# Side-chain replacements in a minibinder against an AbiEii/AbiGii family toxin

The starting design is a 67-residue minibinder with four helices, and its model does not settle into any reliable position on the target. That target is a nucleotidyl transferase of the AbiEii/AbiGii toxin family from Pseudomonadota, possibly just one domain of it.

Target: MSSNFALKIHALLCRPYLKGRDWYDFNWYVKHRVQPNLPHLQAALLQLGPWKNERITVDMDWLRHAMMEKIASVDWNEAAMDVERFLKPAEQQSLRLWRERFFESKVESLMRRG

Starting binder: QVLSKEEYLEILRENGHNLPPRSRRFLLRFIENRRVISFTREQFIRWIRYNALYNSGYAYEEEDALQ

Predicted complex (target, then binder):
């Protein structure tokens, strides 16, 4: 699971369009206390995206900064609408929580468990 | 070095010739609605190029399968 979470984080940081499913899955990984495989994430970032071939050290502090910056850029109403049709009614209730502060708290939860 | 909104728009114009409409619209909105952008010029160019090369909707659906 830790490598799958790293791949999801790569998608969140590097995908050049909004995909609400990515943020729904991120919340699932944090809820289930999955820690991302940071060496795998670093390797993916070096191969694909804006950090390709750069000398970056991907640790939890780097990840916190990158995620907080990304969260500030997202239109959370649009993100919730994008994923809503793919969720069961019970799952859709969580979308009411979707806003910048909600996802910031999820990043903080991730950092506390690392 | 922090770039201005105008500088990001110029980079997109200069490097975004082959972008699909979906990615161009996203990047324009990203620049216009930004609260924080810390990409260097080189990082932003690479992001545009990544989008141009891997930017069928199909390519992004396969990210979960490739890694």

All structures and binding effects here are computed, and none is measured. Each mutant is made from the baseline, meaning the best design so far, and is compared with it. Replacements are always in the binder.

## 1. V36T and Y50F

Given V36T and Y50F, the mutant is expected to bind about as well as the baseline. A hydroxyl is added in the loop before helix 3 and another is removed from that helix. Neither version docks convincingly, and the starting design stays.

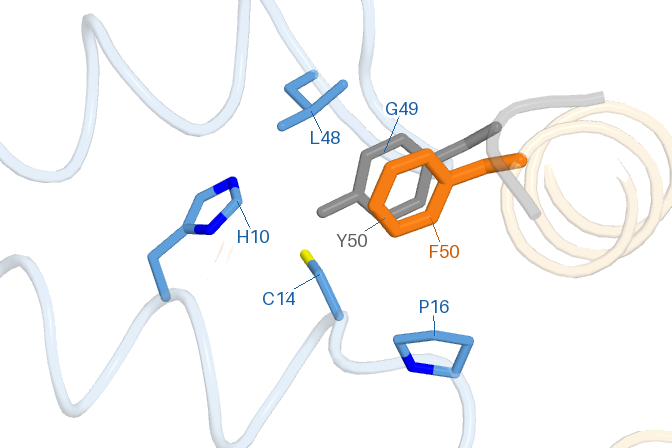
Y50F near target H10, C14, P16, L48 and G49, with the old side chain gray, the new one orange and the target's residues blue. Throughout, dashed lines are the polar contacts of just the one model drawn; the discussion ignores those that don't recur across predictions.

## 2. S23Y, F26W and R29E

With S23Y, F26W and R29E, predicted affinity falls. Helix 2 takes on two bulkier aromatics and a charge reversal. Either kind of change could be costly, but there is no trustworthy complex to tell them apart.

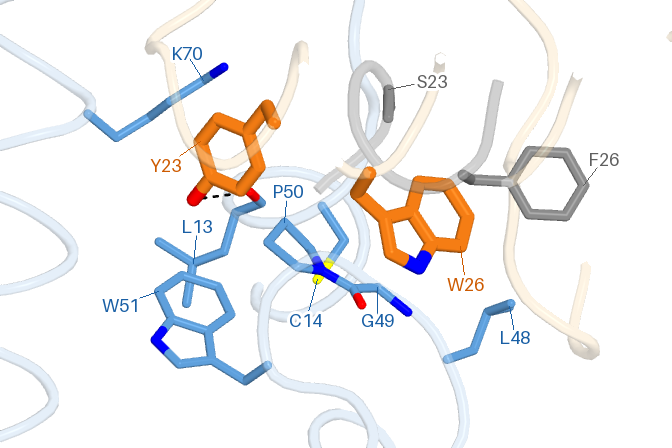
F26W and S23Y near target L13, C14, W51 and K70, with the old binder overlaid on the new pose.

## 3. R22M, R46M and E61T

If the binder acquires R22M, R46M and E61T, the modelled complex is about as stable as before. Helices 2, 3 and 4 each lose a charge, and the placement remains uncertain. The baseline is unchanged.

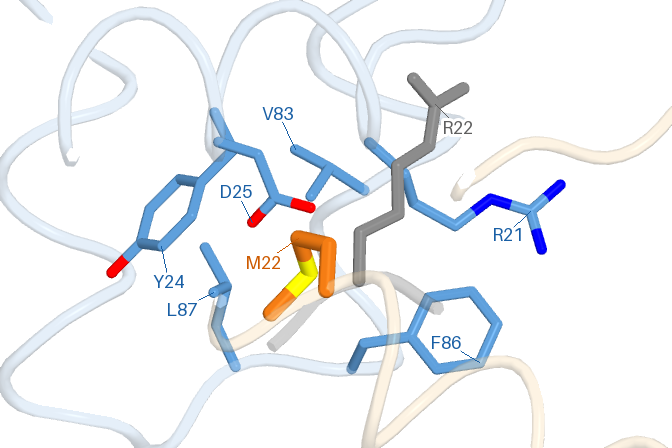
R22M near target R21, Y24, D25 and F86, with the old binder overlaid on the new pose.

## 4. R35T and N55A

Given R35T and N55A, predicted binding roughly equals the baseline's. This mutant can be placed on the target, but neither T35 in the loop nor A55 in helix 3 touches it consistently. The pair is not kept.

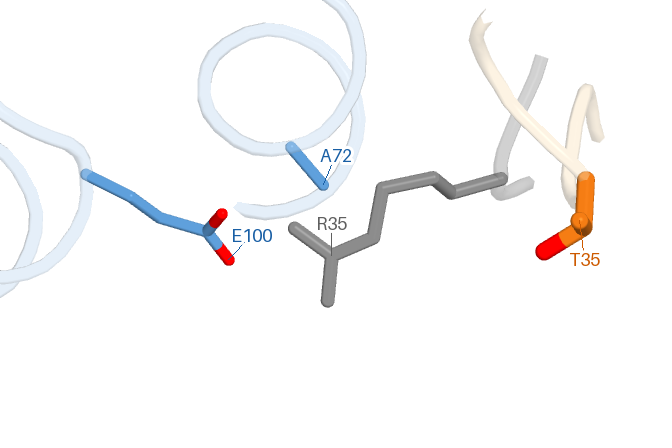
R35T with target A72 and E100.

## 5. S23I, F39M and R46Q

S23I, F39M and R46Q lower the computed affinity. Helix 2 gains a branched hydrophobe, the following loop loses an aromatic ring, and helix 3 loses a positive charge. With docking unresolved before and after, contacts cannot explain the drop.

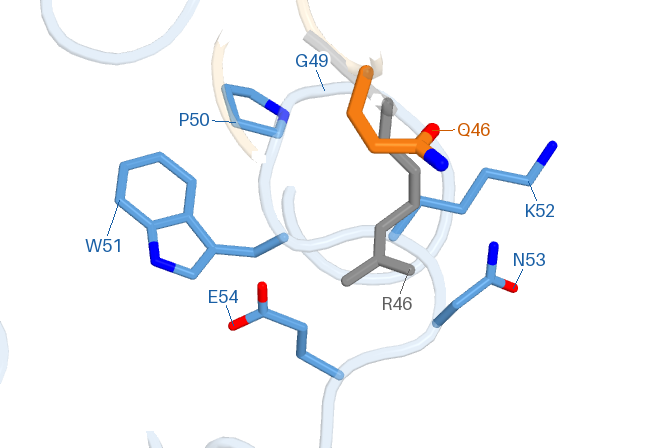
R46Q beside the target stretch from G49 to E54.

## 6. R22K, S38N and N51Q

With R22K, S38N and N51Q, the complex is predicted to be less stable. These are mild replacements in helix 2, the loop and helix 3, all preserving charge. Again the models offer no dependable interface to account for the loss.

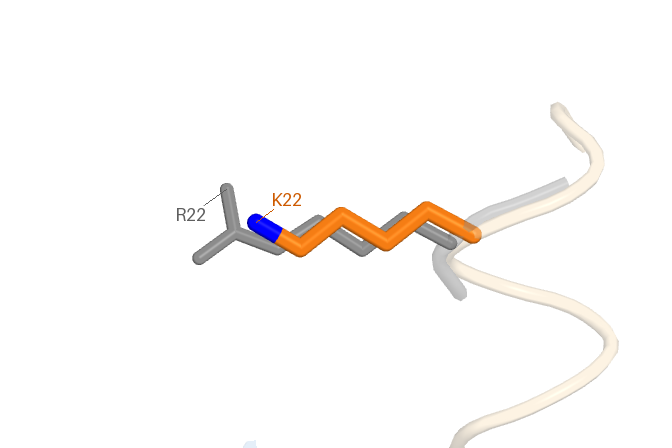
R22K with the old binder overlaid on the new pose and no target residue close enough to draw.

## 7. F26V, R35V and Y60L

Given F26V, R35V and Y60L, the mutant is expected to match the baseline. V26 in helix 2 rests against target Y17, while loop V35 and L60 in helix 4 find no lasting partner. That hydrophobic contact comes with no net gain, so the baseline stands.

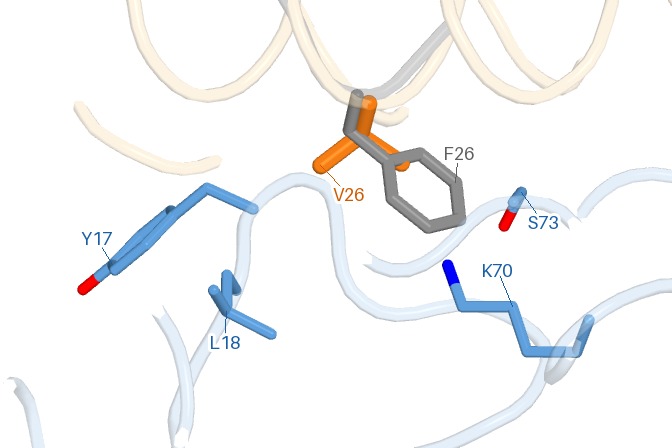
F26V near target Y17, L18, K70 and S73, with the old binder overlaid on the new pose.

## 8. F30I and D64A

Through F30I and D64A, the binder loses predicted affinity. Helix 2 gives up a ring and helix 4 an acid. Neither residue can be located reliably against the target, so the cause stays open.

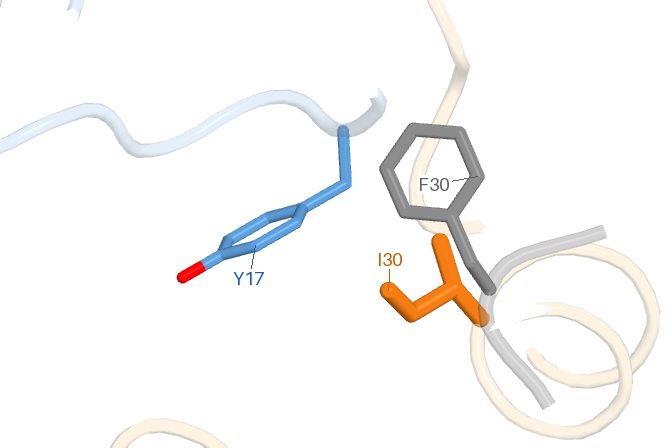
F30I near target Y17, with the old binder overlaid on the new pose.

## 9. R35K, Y50V and N55M

Assuming R35K, Y50V and N55M, the computed stability of the complex barely moves. The loop keeps its charge and helix 3 becomes less polar, but the binder still lacks a defined seat. None of these is retained.

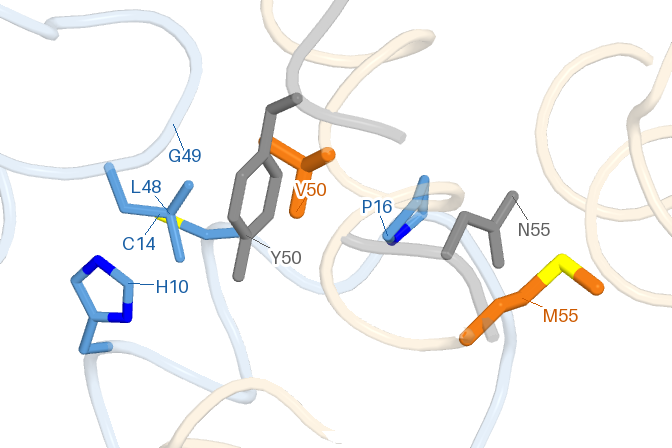
Y50V and N55M, with target H10, C14, P16, L48 and G49.

## 10. R35K and Y50L

Given R35K and Y50L, expected binding is again level with the baseline, which stays. Position 50 has now held phenylalanine, valine and leucine with little apparent effect. Ties between poorly docked designs, however, say little about what a position needs.

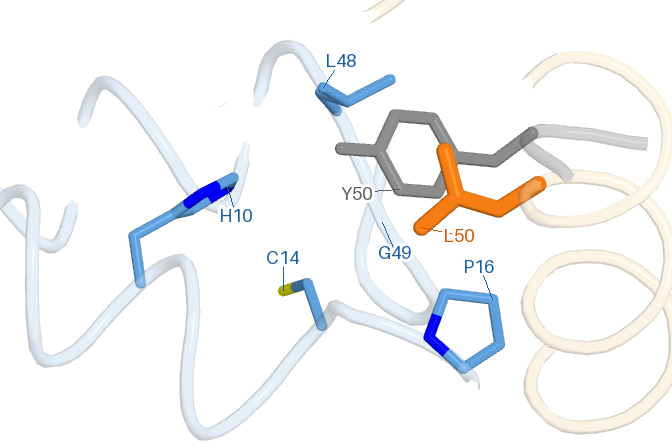
Y50L near target H10, C14, P16, L48 and G49.

## 11. N15H, S23A and R46N

With N15H, S23A and R46N, predicted affinity holds steady. Contacts do emerge: N46 lies against target P50 and hydrogen bonds to its backbone, and A23 grazes target P16. H15 in helix 1 has no regular partner. The starting design remains the baseline.

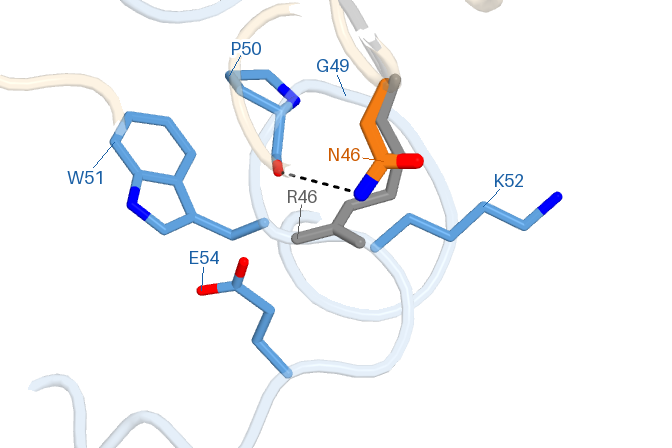
R46N with target G49, P50, W51, K52 and E54.

## 12. R22H, R29E and G57V

If the binder takes R22H, R29E and G57V, the modelled complex is less stable. Helix 2 loses positive charge and the loop after helix 3 loses a flexible glycine. Both mutants carrying R29E fare worse, which casts suspicion on it, though neither isolates it or docks clearly.

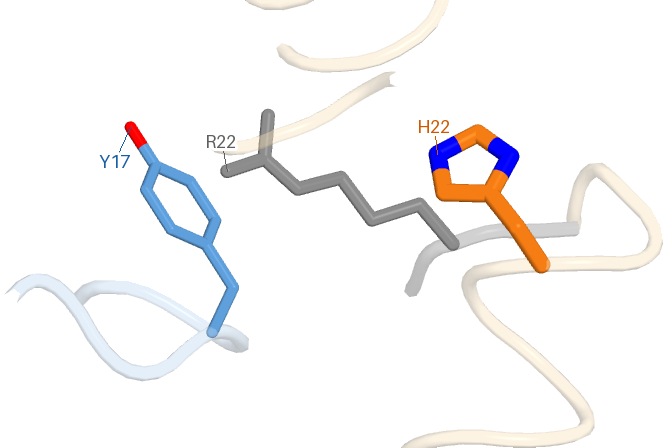
R22H near target Y17.

## 13. V36G and I37M

Given V36G and I37M, the mutant is expected to surpass the baseline. The previously unplaced loop now meets a target helix, with M37 lying against target E69 and K70, and G36 brushing E69 and A72.

Both old residues are beta-branched. Glycine may let the loop bend closer, while flexible methionine may fit along the aliphatic stems of those charged side chains. Their shares cannot be separated, and both enter the new baseline.

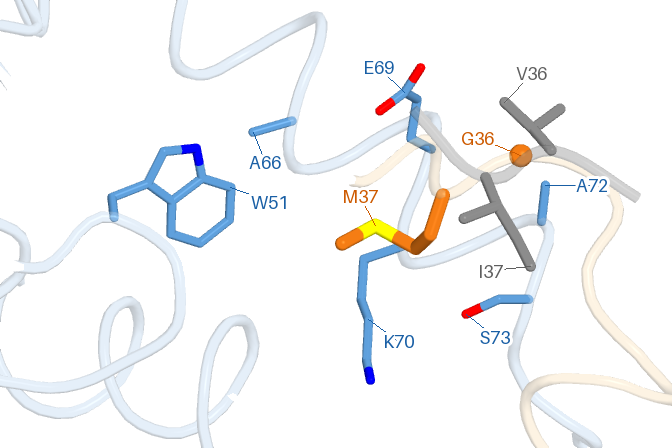
I37M and V36G with target W51, A66, E69, K70, A72 and S73.

## 14. F26K, N33Q and L66I

With F26K, N33Q and L66I, predicted affinity falls sharply. In the baseline, F26 sits against target P16 and Y17, N33 skims target A72 and S73, and L66 touches target L7. The mutant no longer docks reliably. Putting a charge in place of a ring at a hydrophobic contact is a plausible cause, though the other replacements may contribute.

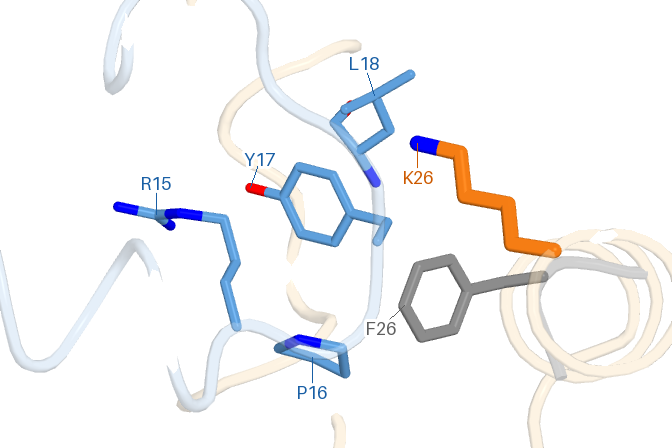
F26K near target R15, P16, Y17 and L18, with the mutant overlaid on the earlier design's pose.

## 15. R29N and Q43I

Assuming R29N and Q43I, the complex is predicted to be far less stable. Baseline R29 forms a salt bridge with target E78, while Q43 in helix 3 leans on target P50 and E54 and hydrogen bonds to the latter.

Asparagine has no charge and isoleucine's side chain cannot hydrogen bond, so two polar anchors probably go together, and the placement becomes uncertain. A useful bridge to E78 would also fit the R29E results.

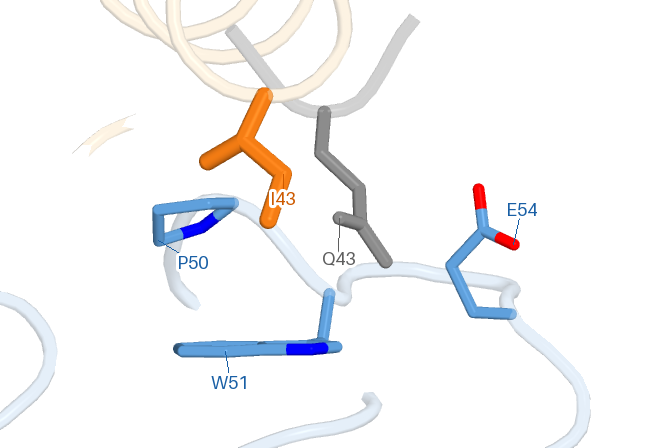
Q43I with target P50, W51 and E54.

## 16. F26Y and N51A

Given F26Y and N51A, the mutant is expected to bind far better than the baseline. Y26 keeps the ring's contacts with target P16 and Y17, adds L18, and hydrogen bonds to target K70. A51 touches target P16, as asparagine did.

Nearby, binder R22 now meets target Y17, and binder S23 rests on target P16 and hydrogen bonds to its backbone, although binder R46 loses its packing against target E54. The added hydroxyl and the smaller residue at 51 may together allow a closer fit around P16. Both are carried forward.

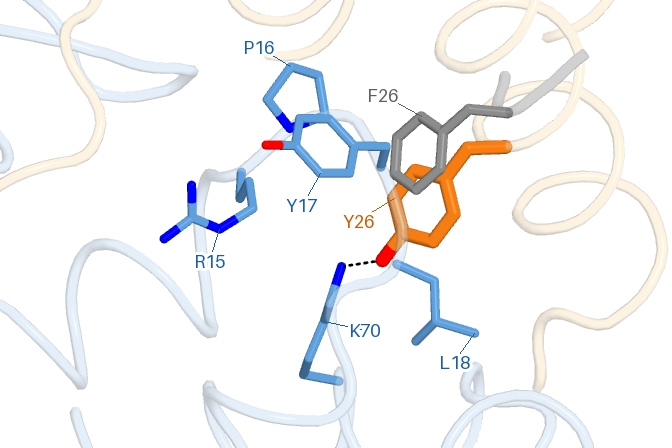
F26Y with target R15, P16, Y17, L18 and K70.

## 17. Y50L, A51L and Y54T

Through Y50L, A51L and Y54T, computed affinity drops steeply and the defined pose is lost. In the baseline, Y50 covers target C14, L48 and G49, and A51 touches target P16. Y54 lies on target P16 and Y17 and hydrogen bonds to R15.

Helix 3 thus loses two rings while a leucine may crowd P16, and any of these could matter. The earlier tie with Y50L came without a settled interface, so it does not clear that replacement.

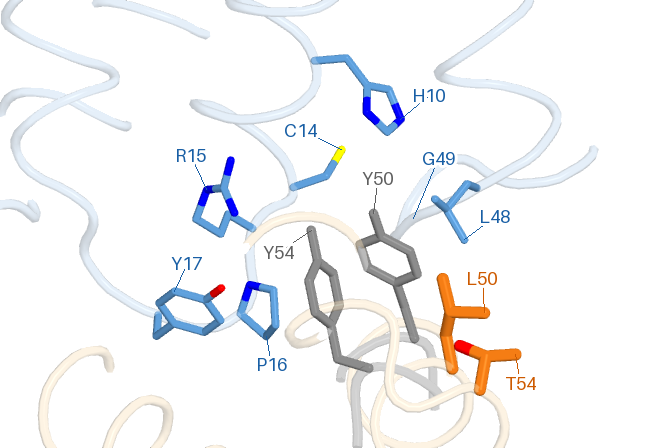
Y50L and Y54T with target H10, C14, R15, P16, Y17, L48 and G49.

## 18. F30Y and R35Y

If the binder acquires F30Y and R35Y, the modelled complex is less stable. Position 30 contacts target S73 with either ring, but R35's salt bridge to target E100 gives way to a glancing touch between Y35 and target A72. The binder shifts, and R46 regains its packing against target E54.

The lost bridge is a likely cost. Earlier neutral residues at 35 gave ties, but against a baseline with no established bridge to lose.

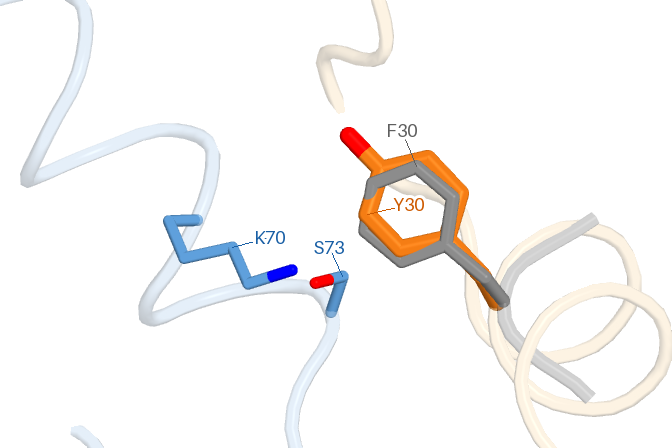
F30Y with target K70 and S73.

## 19. E42R, R46N and Y54V

Given E42R, R46N and Y54V, the mutant is expected to outperform the baseline. E42 had no consistent contact, whereas R42 forms a salt bridge with target E54 and hydrogen bonds to the backbone of target N53. N46 gives up arginine's bridge to E54 and its packing on target K52, but still touches P50 and bonds to the P50 and K52 backbone.

In effect, the positive charge moves one helical turn, and an acid near E54 disappears, which may explain the gain. V54 keeps only the contact with target P16, so the old tyrosine's links to R15 and Y17 look dispensable here. All three replacements are kept.

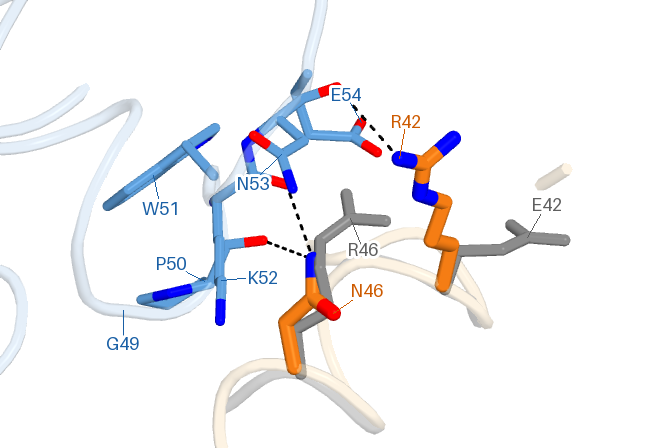
R46N and E42R beside the target stretch from G49 to E54.

## The best design and what the target wants

The best design is mutant 19, carrying F26Y, V36G, I37M, E42R, R46N, N51A and Y54V. Its interface is modelled with confidence, and its predicted binding is far better than the start's.

Final binder: QVLSKEEYLEILRENGHNLPPRSRRYLLRFIENRRGMSFTRRQFINWIRYAALVNSGYAYEEEDALQ

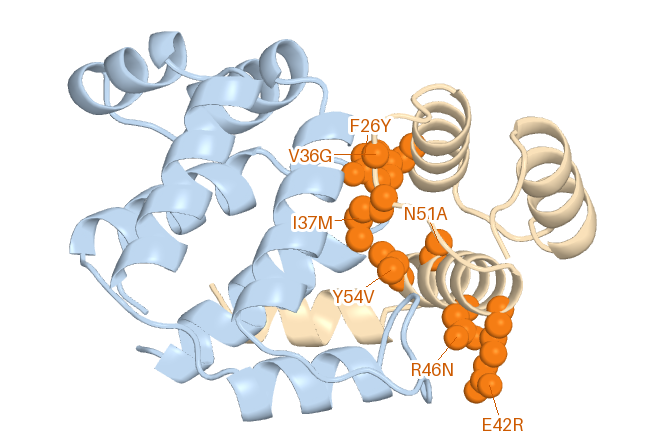
The final complex, with the target pale blue, the binder pale orange and the side chains that differ from the start as orange spheres.

The predictions favor a close fit around target P16 and Y17. Binder Y26 offers a ring to that loop and a hydrogen bond to target K70, supported by R22, small residues at 23 and 51, and V54. Binder Y50 and W47 span target C14 and the L48 to P50 stretch, with W47 bonding to the C14 backbone. In the binder's loop, the models favor glycine at 36 beside M37, which joins F39 against target W51.

The polar contacts call for positive charges at binder 29, 35 and 42, facing target E78, E100 and E54. Amides at binder 43 and 46 suit target E54 and the exposed backbone of P50 and K52.

The predictions argue against a charge at 26, extra bulk at 51, and stripping the salt bridges or Q43's hydrogen bond. Replacing Y50 in a docked design also looks risky. Every replacement was tried in company, so these preferences are inferred from combinations.